User: A tyrosine in a loop between helices stands out at this site on a MerR family transcriptional regulator from Bacillales. How does the starting nanobody meet it?

Target: MTYHFEIGWCSMRYRLCELPELLEIPRTTIRNWLTIFHEFIPTVHQGKSVFYDQHAVSVLKRIRFLREHLYSHSTIKEILLEEGYETVVITSVI

Starting nanobody: QVQLVESGGGLVQPGRSLRLSCAASGYTSSVFLWAWYRQAPGKQRELVASIHRSGYTVYADSVKGRFTISRDNGKNTVYLQMNSLKPEDTAVYYCNVEDSDYWGQGTQVTVSS

This is the structural model for those sequences.
């Protein structure tokens, strides 16, 4: 667990290995979701290390809730957009 | 304070239909997700159906093709149309929003010959 201070904000950062206990989700499931839902889950790079902030945690918790209500992965992507979750912007330049 | 009031249950013969309603009060913002649950004696409460504000719906396998969930945002109400009822559908039915901590009394559905 690593503190990051950015623009007057104090935010927690987590490594992938910390997420299963925090979220009560198996590590293999989290890895699958990080791949499937990558456009909604920001990463923070510090050197060679990858971290996940509270926004990433909140998205993963919402995915868990929707999966518990039996929504498919593709439907969850559409629901996340409808609920106002922003994508990690990679502009599809024309 | 959130209040949920379920209605429309009753005693019916197998193969008949019932329409359940649930009204929510104390909400001033959009509800994203409504769900219907049911609990038979001695069993855990189970998800029956859910409907999202986007229009997507989900049904438990045991009720697919027989039950239809719908919502009326203007009345802040969710419905469950239950067709082709079976004895296995006998339970107390509850609605909920976003898995809130508040539950109504439920409405009893009894299907028996």

Expert: That is target Tyr71, which meets binder Leu33, Ser50 and Val58. Nearby are target Phe65, His69 and Leu70, and the charged helix residues Arg62, Glu78, Glu82 and Glu83. Numbering is sequential along each chain, with no antibody scheme. All structures and binding effects here, however plausible, are computed rather than measured.

User: Would the binder bind better or worse after D99Y in CDR3?

Expert: Worse, in the prediction. Binder Asp99 rests against target Phe65, whereas the tyrosine appears in a different pose, touching target Ile25, Pro26, Thr29, Trp33, Arg64 and Glu68. The ring may not fit the original arrangement. The starting nanobody remains the working design.

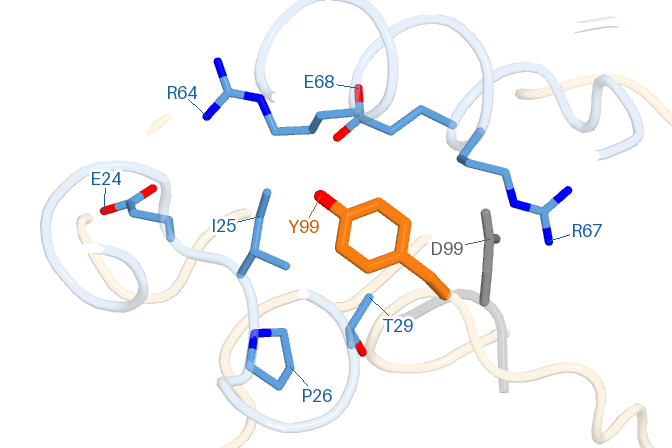
D99Y with the old binder laid onto the new pose, old side chain gray, new one orange, and target residues including Ile25, Arg64 and Glu68 blue. The close-ups each come from a single predicted structure, whose polar contacts are dashed; a bond that most other predictions lack is treated as absent in the text.

User: Would a variant with Y56F and D99R outcompete the working design?

Expert: No, it is predicted to lose by far. Binder Tyr56 in CDR2 lies against target Thr75 and Glu78, and Asp99 against Phe65, but the variant has no reliable placement. Losing the hydroxyl or reversing the charge near target Arg62 could be responsible.

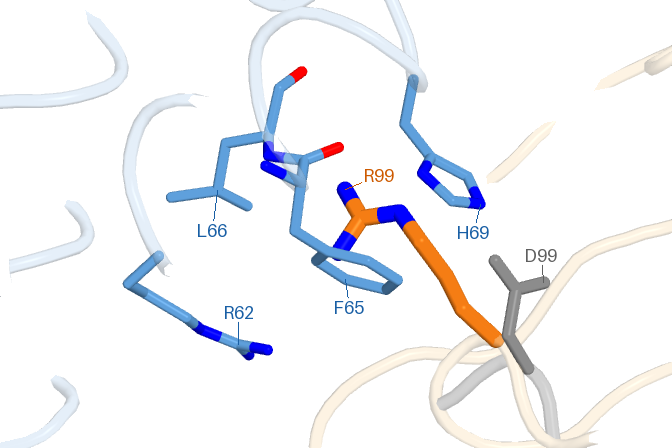
D99R laid onto the earlier pose, with target Arg62, Phe65 and His69.

User: Does I51V in CDR2 cost us anything in binding?

Expert: No cost is expected; binding holds. Either side chain only grazes target Tyr71, so one carbon less probably matters little, although binder His52 stops packing against target Glu82. The working design keeps Ile51.

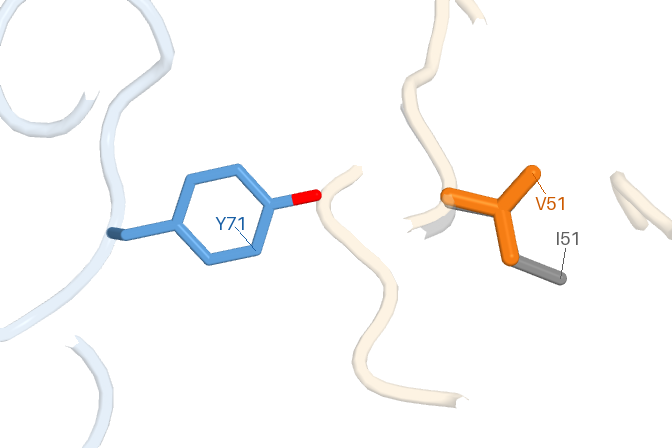
I51V beside target Tyr71.

User: Give a verdict on D99L: tighter, looser, or the same?

Expert: Far looser, by prediction. Leucine might seem a natural partner for target Phe65, yet no dependable pose emerges. With the tyrosine result, this suggests that binder position 99 prefers a small polar or acidic group.

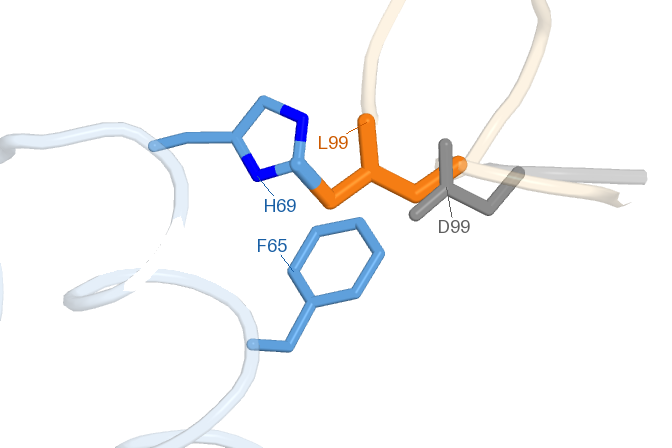
D99L with target Phe65 and His69.

User: Suppose someone swapped in F32Y and L33G in CDR1. Would that be an upgrade?

Expert: No, a large predicted downgrade. Binder Phe32 contacts target Glu83 and Leu33 contacts Tyr71, while the variant cannot be placed with confidence. Glycine removes a hydrophobic side chain and loosens the backbone, but this pair alone cannot assign blame.

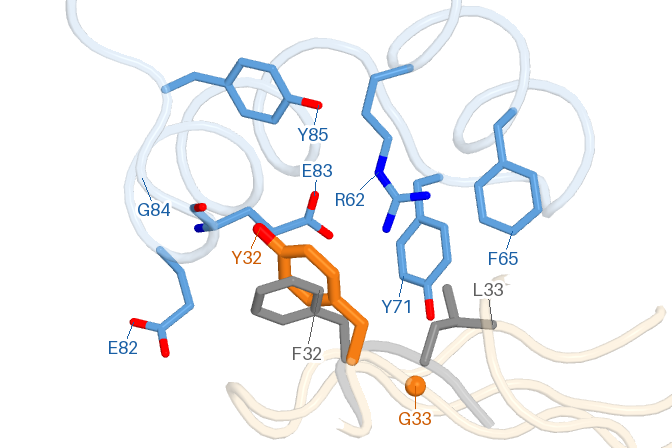
F32Y and L33G laid onto the earlier pose, with target Phe65, Tyr71 and Glu83.

User: Is F32Y alone expected to keep, gain or lose binding?

Expert: It is expected to keep it. Tyrosine leans on target Glu83 as phenylalanine does, though binder His52 loses its packing on target Glu82. That points to L33G as the likely trouble in the pair. The working design is unchanged.

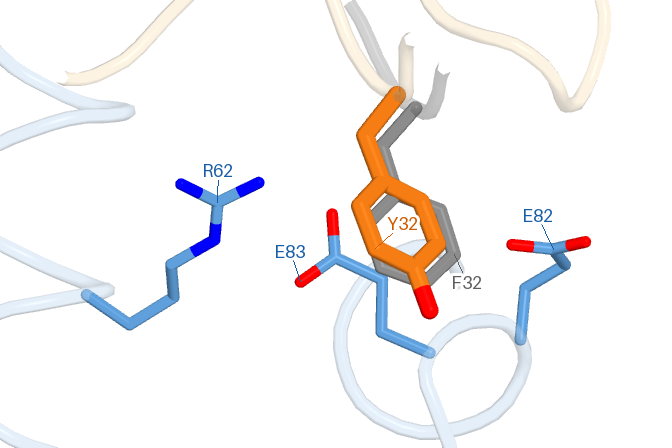
F32Y near target Arg62, Glu82 and Glu83.

User: Would binding be better or worse after S54R and E98N?

Expert: Much worse, as modelled. Binder Ser54 in CDR2 touches target Glu82, and Glu98 in CDR3 forms a salt bridge with target Arg62, despite lying near the like-charged Glu83. The variant yields no trustworthy pose. Asparagine cannot make that ion pair, a plausible cause, but the arginine may contribute too.

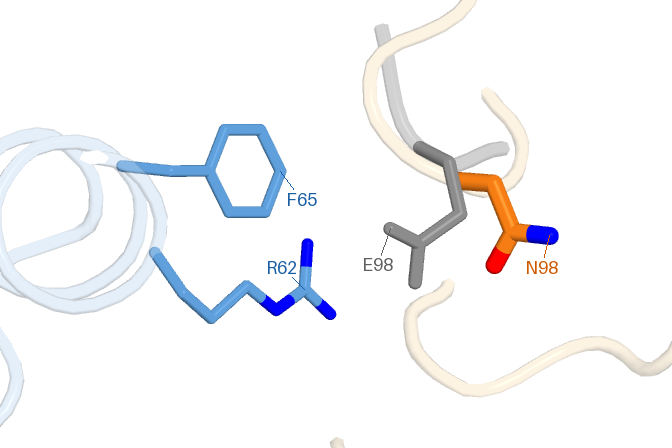
E98N laid onto the earlier pose, with target Arg62 and Phe65.

User: Would a variant with S29G and T57P outcompete the working design?

Expert: Yes, it is predicted to win, and it becomes the working design. Binder position 29 in CDR1 has no steady target contact either way, and Pro57 in CDR2 gives up threonine's faint touch on target Tyr71.

Elsewhere, binder His52 and Tyr56 gain backbone hydrogen bonds to target Tyr71, and Tyr56 reaches Ile79. Binder Ser50 loses its hydrogen bond to Tyr71, and His52 its packing on Glu82. A change in loop shape may explain the gain, though neither replacement can take sole credit.

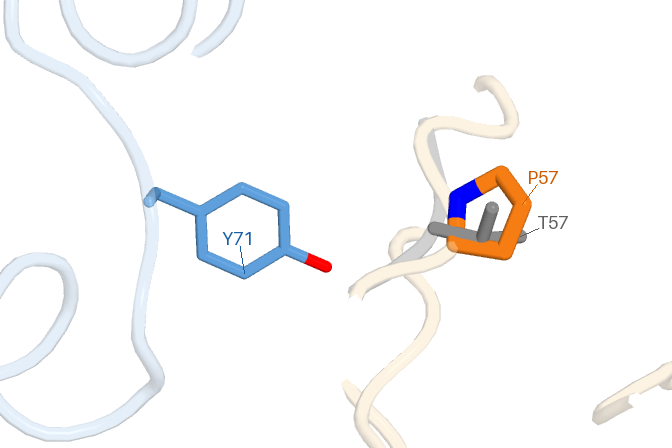
T57P beside target Tyr71.

User: Do H52L and G55E in CDR2 cost us anything?

Expert: Yes, a great deal of predicted binding is lost, and the pose becomes uncertain. Binder His52 packs against target Ile79 and Glu83 and hydrogen-bonds to Glu83, a bond leucine's side chain cannot make. Binder Gly55 just brushes target Tyr71, and glutamate there adds bulk and negative charge near an acidic helix. Either could hurt.

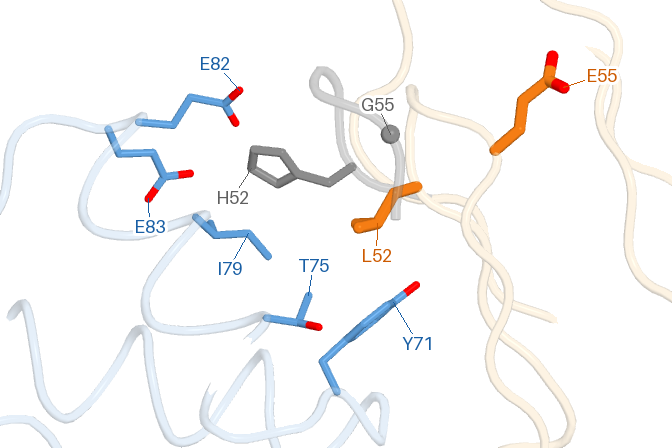
H52L and G55E with target Tyr71, Ile79, Glu82 and Glu83.

User: What is the verdict on L33T: tighter, looser, or the same?

Expert: Much looser, the prediction says. Binder Leu33 now nestles against target Phe65, His69 and Tyr71, while the threonine variant finds no convincing pose. A shorter, more polar side chain probably cannot fill the space among those rings, which also fits the glycine result.

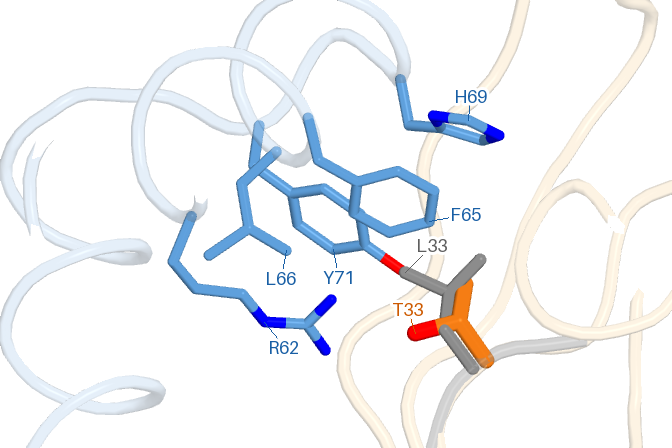
L33T with target Phe65, His69 and Tyr71.

User: Would swapping in V58A in CDR2 be an upgrade?

Expert: Yes, a predicted upgrade, and it is carried forward. Alanine keeps valine's contacts with target Leu70 and Tyr71. Binder Ser50 gains a hydrogen bond to the backbone of target His69, while binder Tyr56 loses packing on Tyr71 and Ile79 and a hydrogen bond to Glu78. Less bulk may let the target loop settle more comfortably, but the contacts alone do not explain the gain.

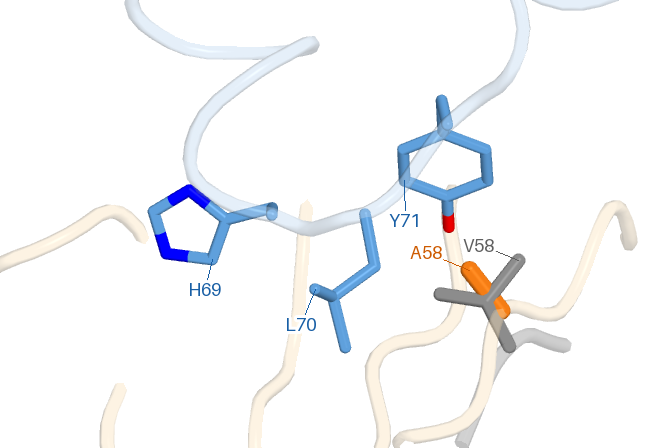
V58A with target His69, Leu70 and Tyr71.

User: Is F32K likely to keep, gain or lose binding?

Expert: It is predicted to gain, so Lys32 joins the working design. Like phenylalanine, it lies against target Glu83. Its positive charge may suit that acidic neighbor better than either aromatic ring, although no salt bridge appears. Binder Ser50 trades its backbone bond with target His69 for packing there, and binder Asp99 gains a hydrogen bond to that histidine.

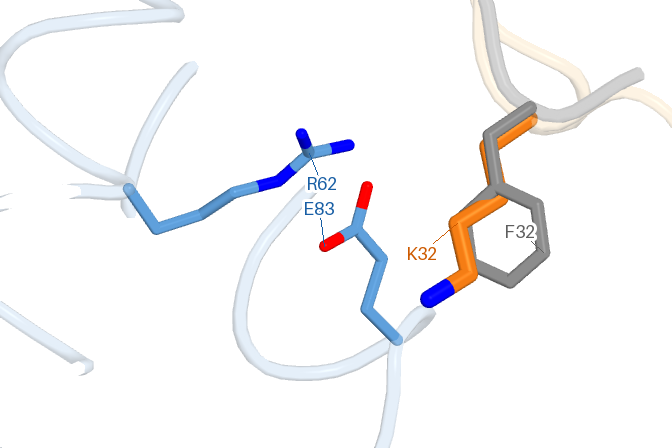
F32K with target Arg62 and Glu83.

User: Would the binder fare better or worse with S54Y and E98R?

Expert: Far worse, by prediction. Binder Tyr54 still touches target Glu82 and Arg98 still touches Phe65, but the salt bridge to target Arg62 is gone. Binder Tyr56 gains contacts with target Ile79 and Glu82, while Lys32 loses Glu83, Arg53 loses packing on Glu82, and framework Tyr37 loses its hydrogen bond to His69. Charge reversal beside Arg62 is a likely cause, though Tyr54 may share the blame.

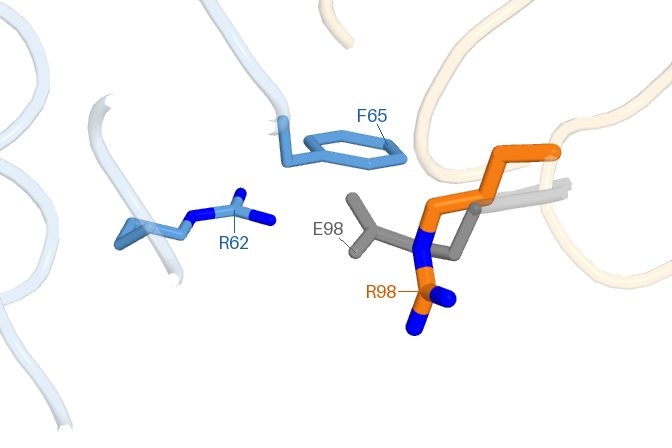
E98R with target Arg62 and Phe65.

User: Would a variant with S50A and R53K in CDR2 outcompete the working design?

Expert: No, it is expected to lose. Binder Ala50 keeps serine's packing on target His69 and Tyr71, but Lys53 hardly reaches target Glu82, where arginine packs and forms a salt bridge. Binder Lys32 also loses target Glu83, and Asp99 its bond to His69. Arginine's reach may matter beyond its charge, although the replacements are not separated.

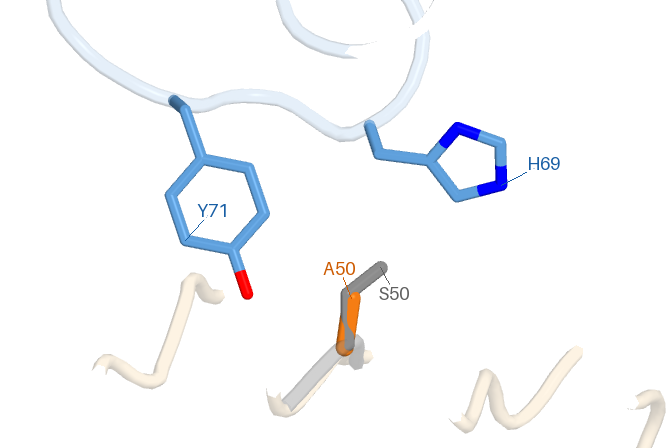
S50A with target His69 and Tyr71.

User: Do R53G and S54W cost us any binding?

Expert: Yes, predicted binding drops. Binder Trp54 contacts target Glu82 as serine does, but Gly53 has no lasting contact, so the salt bridge disappears. Binder Ser50 gains a bond to the backbone of target His69, and Tyr56 gains a bond to Glu78 and packing on Ile79. These apparently cannot offset the missing arginine, the added bulk, or both.

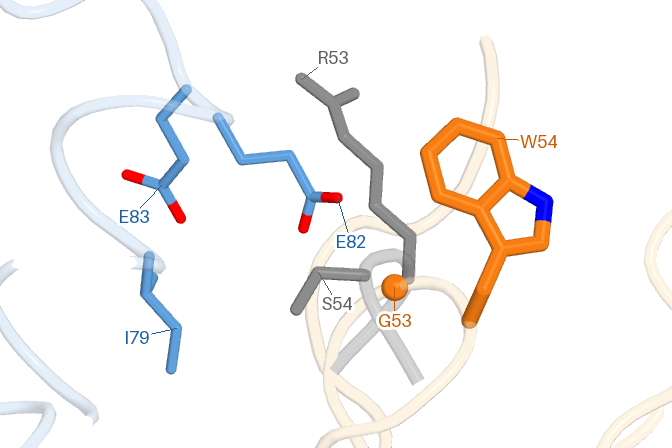
R53G and S54W with target Ile79, Glu82 and Glu83.

User: Your verdict on L33R with P57E: tighter, looser, or the same?

Expert: Far looser, as computed, with no credible pose. Arginine puts a charge where binder Leu33 meets target Phe65, His69 and Tyr71. Binder Pro57 only skims Tyr71, but glutamate would remove its backbone constraint. The other results at position 33 make the arginine a suspect without clearing the glutamate.

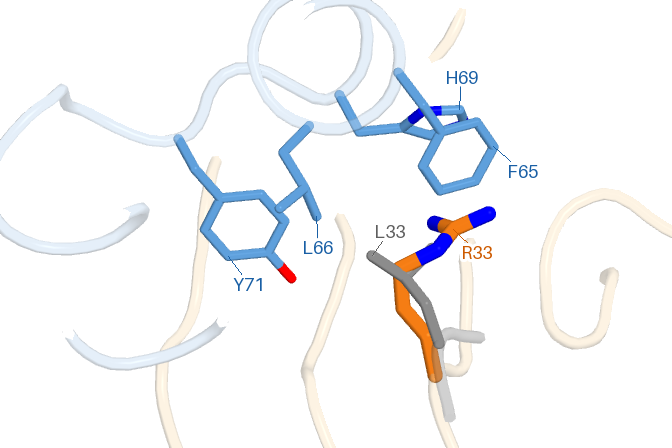
L33R with target Phe65, Leu66, His69 and Tyr71.

User: Which design comes out best, and what does this target want from a binder?

Expert: The best carries S29G, F32K, T57P and V58A. Its modelled interface is confident, and it is predicted to bind far better than the start.

Final nanobody: QVQLVESGGGLVQPGRSLRLSCAASGYTGSVKLWAWYRQAPGKQRELVASIHRSGYPAYADSVKGRFTISRDNGKNTVYLQMNSLKPEDTAVYYCNVEDSDYWGQGTQVTVSS

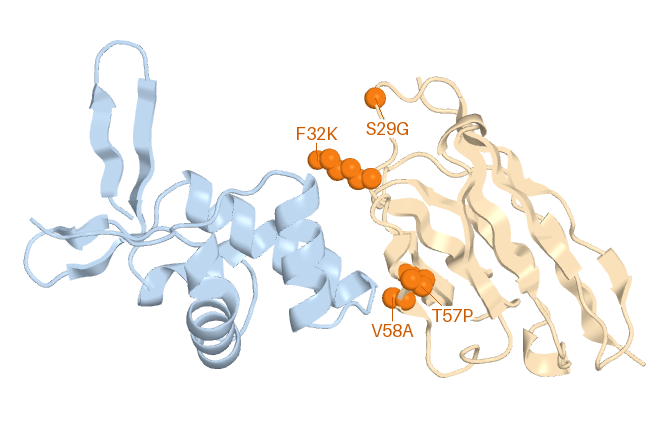
The whole final complex, target pale blue and binder pale orange, with side chains that differ from the start as orange spheres.

Around target Phe65, His69, Leu70 and Tyr71, the predictions favor hydrophobic leucine at binder position 33 and small alanine at 58. Framework Tyr37 and Leu47 also contact this patch, though neither is varied. Binder Gly29 and Pro57 are favored as a pair, alongside backbone bonds from His52 and Tyr56 to target Tyr71.

Around that patch, they favor complementary polar groups: binder Lys32 and His52 at target Glu83, Arg53 at Glu82, Glu98 at Arg62, and Asp99 at Phe65 and His69. The cases for His52, Arg53 and Glu98 rest on paired replacements, as does the case for keeping Ser54 small.

The predictions argue most directly against a short polar residue at binder position 33 and a bulky or hydrophobic one at 99, and more tentatively against giving up either salt bridge.